A nanobody against a putative endonuclease from Alphaproteobacteria

Target endonuclease: MRGGWVYIMTNRPNGTLYTGVTSNIGRRAYEHREGLVEGFTKRYGLKRLVYMEFYERITDAIQRESNMKHWPRAWKAQLIVNYNPGWVDLFETLNQ

Starting nanobody (VHH): QVQLVESGGGMVQPGGSLRLSCAASGFDFDDYSSSWVRRAPGKGPEWVSYINSDGDLILYADSVKGRFTISRDNAKNTLYLQMNSLKPEDTALYYCARDGTIGSASGYWGQGTQVTVSS

Folding the sequences together gives this model.
């Protein structure tokens, strides 16, 4: 079973949040940035990758994403601040 | 009010095909993952397939791999299950589930659509 990533997209620091899960974070983040994914992130212009978390088993990543979808917004924001206090776009780190 | 309405079930012969649909309303469908879950007579729920909110991650139960295809149309708030090469053991009530964990039912299910495969 391949691994997976749980991630959060936003439009700006402390902006609108989208939590997702993918097996390929580099391709998926690029697709969001370029508006190639129909849905919530395109509708709200969420192009900045601000959080990512890897799981060796994709099913664990799916479970984590499902749990986080039920979190209050404040918990997701705190998670981001702990990981990425500047809310910088992490996309460039994916090419390393 | 979250609402999921399944349709497209029916009776088919072994080897036949059906396409199930699930119409979602009352929530931002494109923000949530979705699953198909089935309940065969006398059995508990069995997870069938999973698709994440934007459709780039898809998983299937081993029993349906290569025969079933899950898809979604976020513009129409609709989830689909294309079922090919149907077998008698696929006979079940099929449910659309929101935000479900692989192998478990979430709190939001439709009423289901019956699929019966028999000669």
């Amino acid at each position: 079973m391949r691994g997976g990533w749980v991630y959060i997209m936003t439009n700006r620091p402390n902006g609108t949040l989208y939590t997702g899960v993918t097996s390929n974070i580099g391709r998926r983040a690029y697709e969001h940035r370029e508006g190639l994914v129909e849905g919530f992130t395109k509708r709200y212009g969420l192009k900045r990758l601000v959080y990512m978390e890897f799981y060796e088993r994709i099913t664990d990543a799916i479970q984590r994403e499902s749990n986080m979808k039920h979190w209050p917004r404040a918990w997701k924001a705190q998670l981001i601040v702990n990981y990425n206090p500047g809310w910088v776009d992490l996309f460039e780190t994916l090419n390393q | 009010q979250v609402q999921l309405v399944e349709s497209g079930g029916g009776m088919v012969q072994p080897g036949g095909s059906l396409r199930l649909s699930c119409a979602a309303s009352g929530f931002d469908f494109d923000d949530y993952s979705s699953s198909w879950v089935r309940r065969a007579p006398g059995k508990g729920p069995e997870w069938v397939s999973y698709i994440n909110s934007d459709g780039d991650l898809i998983l299937y139960a081993d029993s349906v791999k290569g025969r079933f295809t899950i898809s979604r149309d976020n513009a129409k708030n609709t989830l689909y299950l294309q079922m090919n090469s149907l077998k008698p053991e696929d006979t079940a009530l099929y449910y659309c589930a929101r935000d479900g964990t692989i192998g478990s039912a979430s709190g939001y299910w439709g009423q289901g659509t019956q699929v019966t495969v028999s000669s």

The site combined target strand residues Y18, V21 and T22 with nearby helices and loops. The binder's CDR1 lay against target F40, R43 and K69. CDR2 stretched from target R27 and R28 across the strand to the nonpolar I58 and I62, and CDR3 met target I62, Q63 and H70. Numbering is sequential along each chain and follows no antibody scheme. Nothing was measured: the complexes were predicted, and effects on binding were computed from their interfaces. Each trial was compared with the parent sequence, meaning the best design up to that point.

Trial 1 made the CDR1 swap D30→E, and predicted affinity fell. D30 had rested against target G39 and F40, with a hydrogen bond to the F40 backbone and a salt bridge to target R43. The variant could not be placed reliably. Glutamate kept the charge, so its extra methylene may have spoiled the fit against the target backbone.

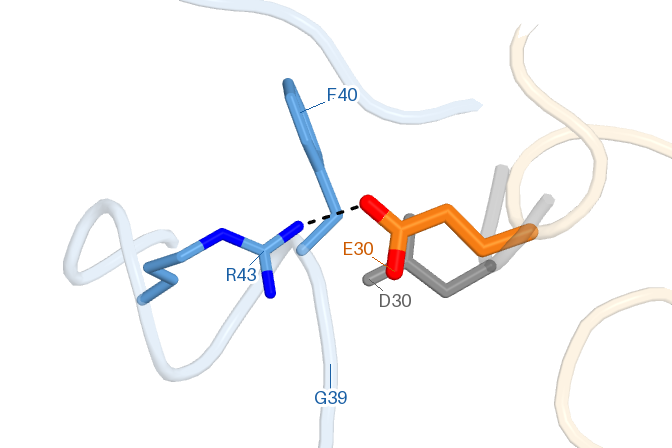
D30→E beside target G39, F40 and R43, with the old side chain in gray, the new one in orange and target residues in blue. Here and below, any dashes link polar atoms that lie close in one sampled model; the discussion ignores those that don't recur across predictions.

Trial 2, N52→V in CDR2, ranked higher. Asparagine had hydrogen-bonded to the backbone of target V21, whereas valine made nonpolar contact with that residue. Nearby, binder D54 gained a hydrogen bond to target Y7, although binder D56 came close to the like charge of target E31. A compact hydrophobic group apparently suited V21 better than the amide did. V52 became part of the parent sequence.

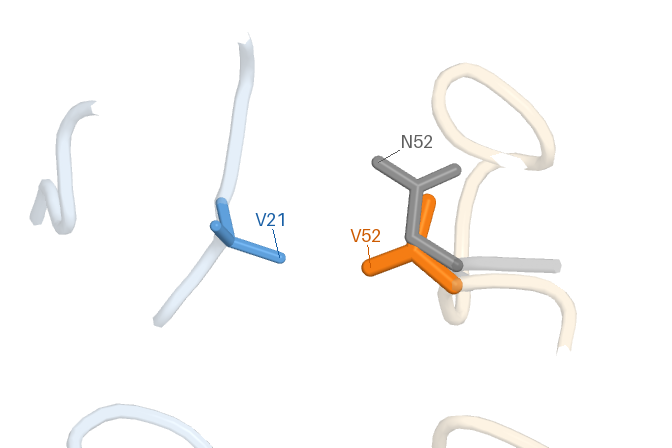
N52→V next to target V21.

In trial 3, L59→D in CDR2 made the modelled interaction much weaker. Leucine had leaned on target I62, and the prediction gave no dependable arrangement for the variant. A carboxylate is costly to strip of water, and an isoleucine neighbour probably offered nothing in return.

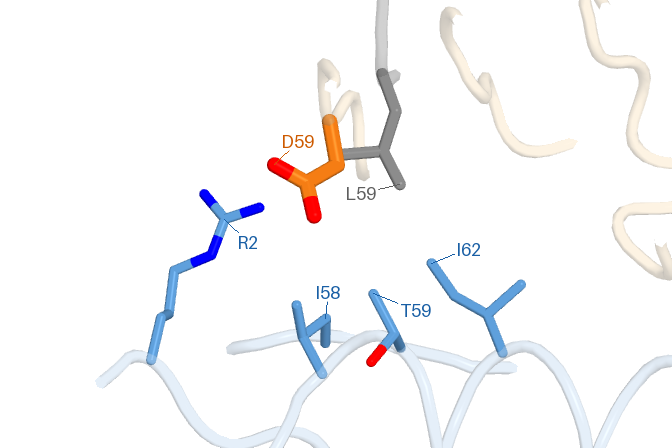
L59→D with target R2, I58, T59 and I62.

Trial 4 introduced D99→G in CDR3, which was predicted to be strongly deleterious. D99 had lain against target H70 and hydrogen-bonded to it, while its backbone bonded to target S66. The variant's binding mode was uncertain. Glycine removed the side chain that met H70 and may also have loosened the loop.

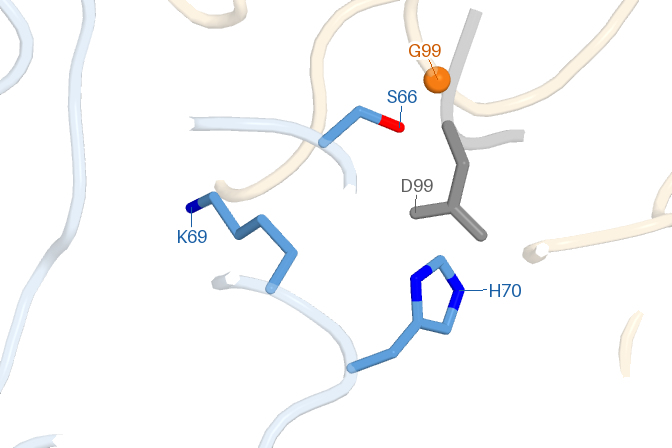
D99→G near target S66, K69 and H70.

With D54→T in CDR2, trial 5 saw predicted affinity fall sharply. D54 had hydrogen-bonded to target Y7, Y18 and H32, and had held target R28 through both a salt bridge and a bond from its own backbone. No trustworthy complex emerged with threonine, whose neutral, branched side chain presumably could not support that polar network.

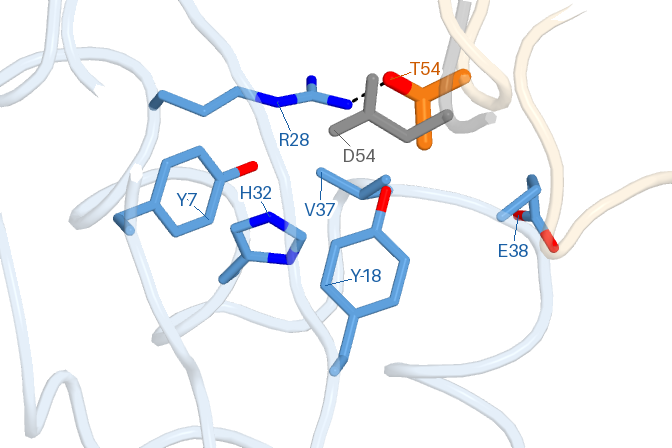
D54→T among target Y7, Y18, R28 and H32.

Trial 6, D31→M in CDR1, ranked far lower. Methionine preserved the contact with target F40 and the bond from the binder backbone to target K69. The salt bridge to K69 disappeared, however, as did the hydrogen bond between binder D54 and target H32. The likely trouble was that these polar contacts were given up with no new ones to replace them.

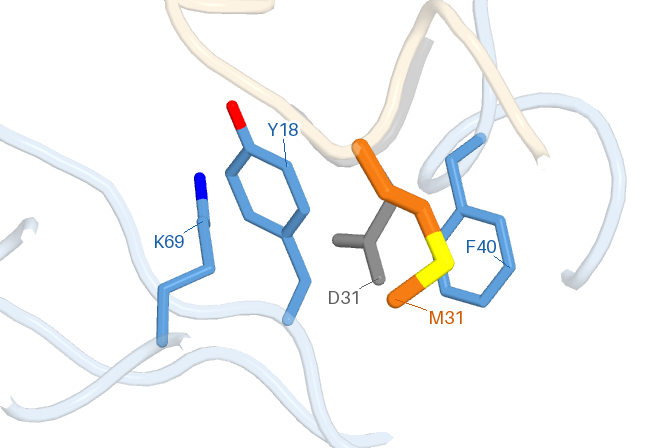
D31→M beside target Y18, F40 and K69.

Trial 7 tested D28→Y in CDR1, and the modelled interaction weakened greatly. D28 had touched target F40 and formed a salt bridge with target R43. Tyrosine could in principle stack with phenylalanine, but the variant's placement was too doubtful to show this. Either the lost charge or the added bulk could have been responsible.

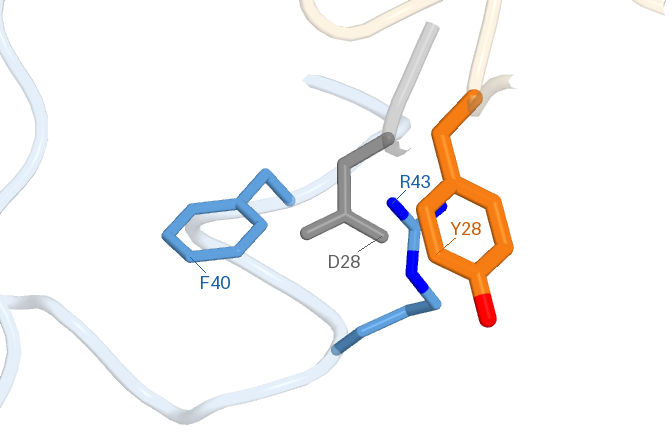
D28→Y with target F40 and R43.

In trial 8, the CDR3 swap G100→Y was predicted to be roughly neutral. Glycine had only grazed target S66, while tyrosine reached target I62 and settled against it. There was evidently room for a ring, but the contacts did not explain why it brought no gain. The parent sequence kept G100.

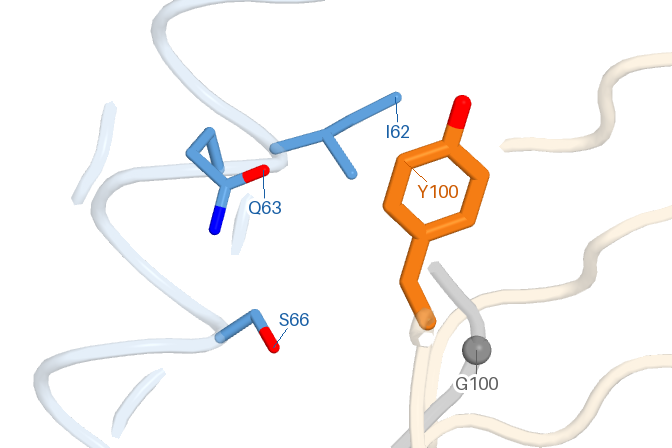
G100→Y near target I62, Q63 and S66.

Trial 9 made S33→G in CDR1, and predicted affinity dropped steeply. Serine had made only glancing contact with target E65, too little to account for the result, and the variant had no reliable placement. One possibility was that glycine made the end of CDR1 too flexible to position its neighbours.

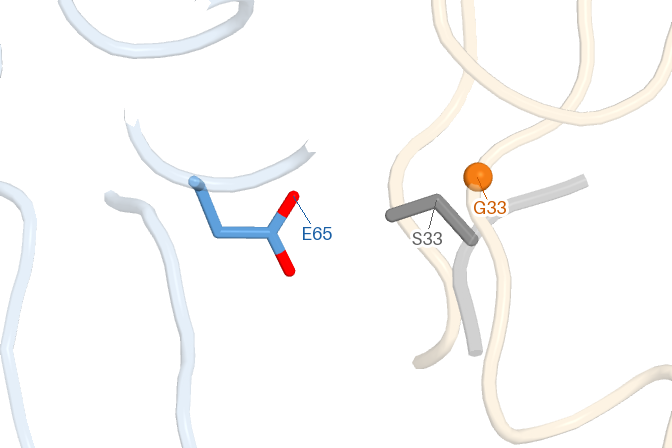
S33→G next to target E65.

D56→L in CDR2, trial 10, ranked far below the parent sequence. D56 had formed salt bridges with target R27 and R28, lain against R28 and hydrogen-bonded to target T22. The leucine complex was poorly defined. Removing the acid would have relieved any repulsion from target E31, but that seemed minor beside the loss of its favorable polar contacts.

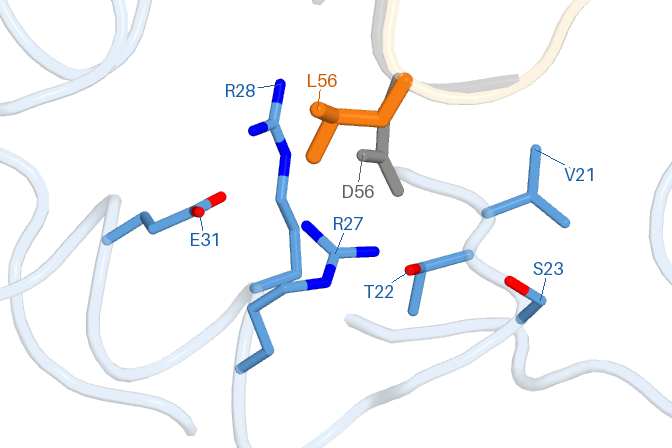
D56→L laid onto the parent sequence's pose, with target T22, R27, R28 and E31.

Trial 11 placed S53→D in CDR2, and the modelled interaction got weaker. Aspartate kept serine's hydrogen bond to target Y18, pressed against that residue and added a salt bridge to target K69. Binder D31 also gained a salt bridge to target R43, and binder L59 reached target I58. Against this, binder D30 lost its contacts with target G39 and F40, including the bond to the F40 backbone. The disturbance in CDR1 appeared to outweigh the gains, a reason to inspect the whole interface whenever a new salt bridge appears.

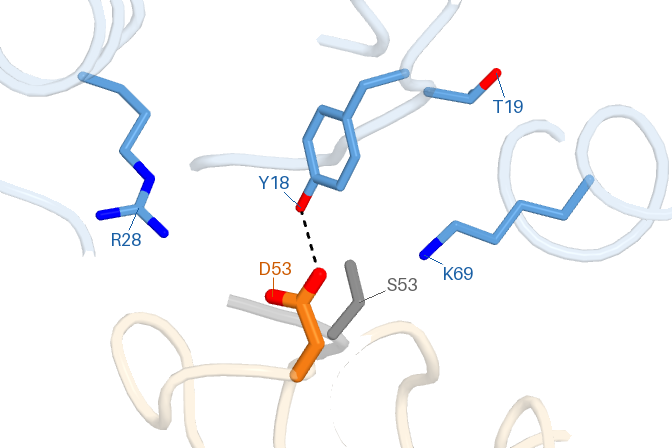
S53→D among target Y18, T19, R28 and K69.

Trial 12, D28→S in CDR1, was predicted to be highly deleterious. Serine could not reproduce aspartate's salt bridge to target R43, and the model was too uncertain to say whether contact with target F40 survived. Small and large neutral replacements had now fared alike, pointing to the lost charge more than to size.

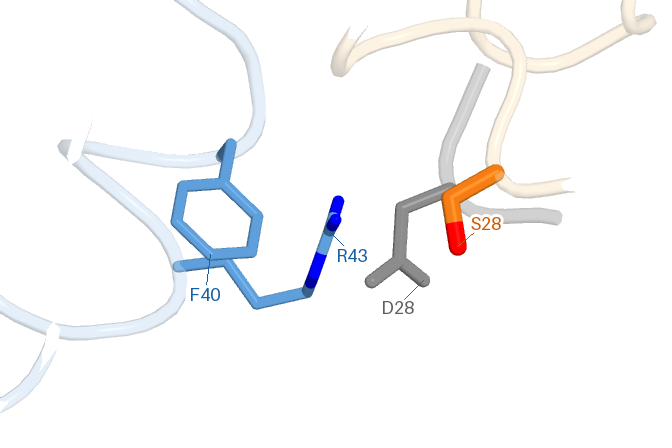
D28→S beside target F40 and R43.

In trial 13, D56→E in CDR2 lowered predicted affinity. Glutamate retained the hydrogen bond to target T22 and still lay against target R28, which binder D54 now also leaned on. Yet the salt bridges from position 56 to target R27 and R28 were gone. The longer side chain seemed to carry the same charge to a less useful place.

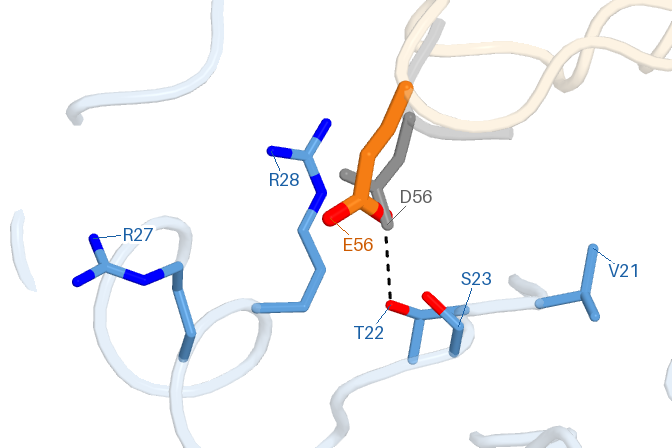
D56→E with target T22, R27 and R28.

Trial 14 introduced D31→Y in CDR1, and the modelled interaction got stronger. Tyrosine gave up the salt bridge to target K69 but kept the backbone hydrogen bond to it and the contact with target F40. It also nestled against target Y18 and K69 and hydrogen-bonded to target K76. Elsewhere, binder S53 gained a hydrogen bond to target K69, and binder D54 closed against target R28. Unlike methionine, a broad ring tipped with a hydroxyl apparently more than repaid the lost charge. Y31 joined V52 in the parent sequence.

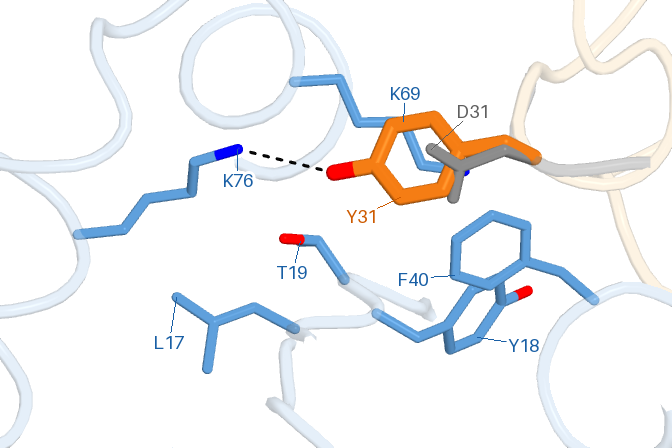
D31→Y among target Y18, F40, K69 and K76.

The neighbouring swap Y32→R, trial 15, ranked much lower. Y32 had only brushed target K69, so lost contacts explained little, and the variant could not be positioned with confidence. Arginine may have been repelled by that lysine, or the aromatic ring may have helped support the binder's own loops.

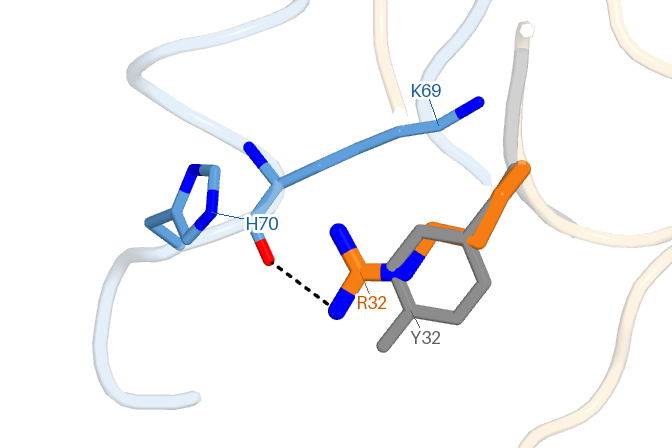
Y32→R near target K69 and H70.

Trial 16 reversed a CDR2 charge with D56→R, and predicted affinity fell a long way. No dependable complex was obtained. Arginine might have paired with target E31, but it put a positive group where aspartate had bridged target R27 and R28. Together with the leucine and glutamate results, this suggested that the position needed both negative charge and short reach.

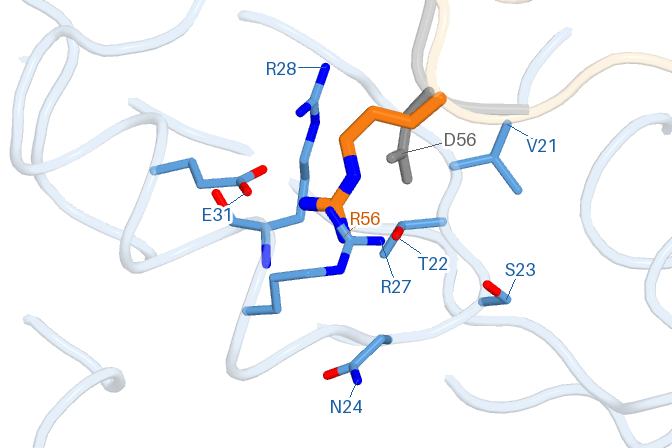
D56→R laid onto the parent sequence's pose, with target T22, R27, R28 and E31.

In trial 17, D54→S in CDR2 left the modelled interaction far weaker. Aspartate had hydrogen-bonded to target Y7 and H32, formed a salt bridge with target R28 and fitted closely against R28 and H32. Serine merely skimmed target Y18, R28 and V37. The losses spread: binder Y31 and S53 lost their hydrogen bonds to target K76 and K69, respectively, and binder D99 lost its close fit against target H70. As with threonine, a hydroxyl seemed unable to stand in for the carboxylate.

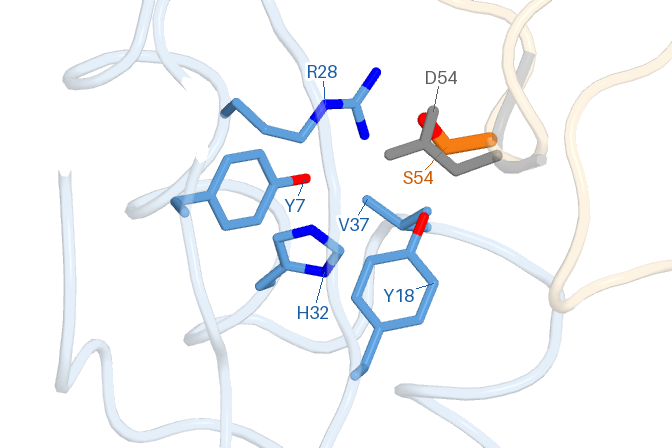
D54→S among target Y7, Y18, R28, H32 and V37.

Trial 18, L57→I in CDR2, was predicted to be beneficial. Isoleucine kept leucine's contacts with target V21, I58 and I62 and extended them to target T22. Binder framework residue N74 gained a hydrogen bond to the backbone of target E38. In exchange, binder D54 and D99 no longer fitted closely against target R28 and H70, respectively, and binder T101 lost a hydrogen bond to target S66. Branching nearer the backbone probably matched the strand surface better, though the more distant shifts may have contributed. I57 was kept.

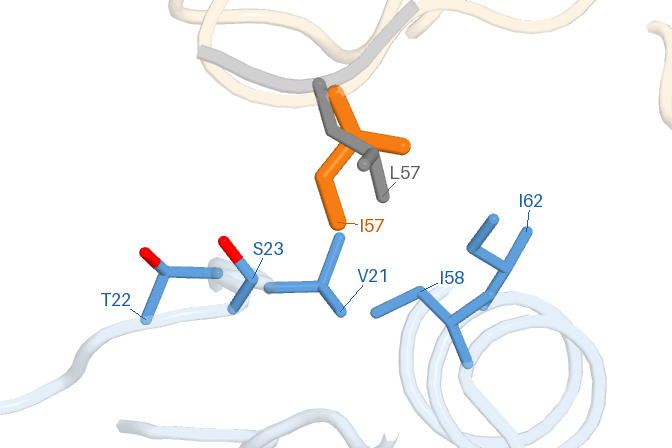
L57→I with target V21, T22, I58 and I62.

The best design overall was N52→V/D31→Y/L57→I. It ranked far higher than the starting nanobody, and its interface was predicted with moderate confidence.

Final nanobody: QVQLVESGGGMVQPGGSLRLSCAASGFDFDYYSSSWVRRAPGKGPEWVSYIVSDGDIILYADSVKGRFTISRDNAKNTLYLQMNSLKPEDTALYYCARDGTIGSASGYWGQGTQVTVSS

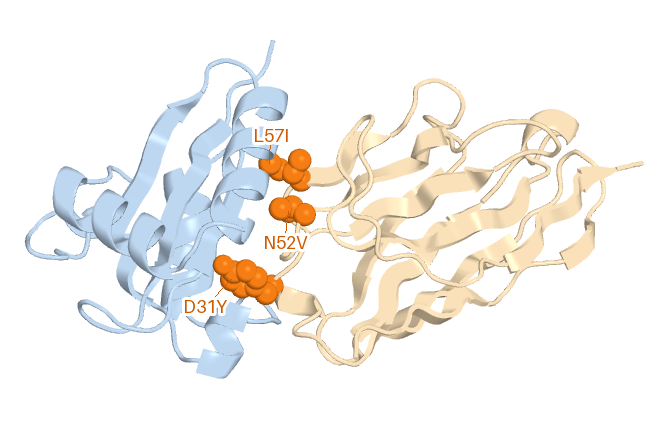
The whole final complex, with the target in pale blue, the binder in pale orange and the side chains from N52→V/D31→Y/L57→I as orange spheres.

The predictions favored a binder that met this target's arginines with short acidic side chains. In CDR1, D28 and D30 paired with target R43 while resting against target F40. In CDR2, D54 engaged target R28, Y7 and H32, and D56 engaged target R27, R28 and T22. Aspartate was also preferred to glycine at binder position 99, opposite target H70.

Alongside those acids, the models favored branched hydrophobic residues over the patch formed by target V21, I58 and I62: valine at binder position 52, isoleucine at 57 and the original leucine at 59, with binder Y50 also meeting I62. At binder position 31 they favored tyrosine, which offered a ring to target Y18, F40 and K69 and a hydrogen bond to target K76. Small, polar serine suited binder position 53, between target Y18 and K69.

The predictions argued against neutralizing the binder's aspartates at 28, 54, 56 or 99, lengthening those at 30 or 56, or surrendering the charge at 31 without new contacts in return. They also disfavored added acids at 53 or 59, arginine at 32 or 56, and glycine at 33. The favored route was to keep the remaining aspartates in place and improve the fit of the side chains around them.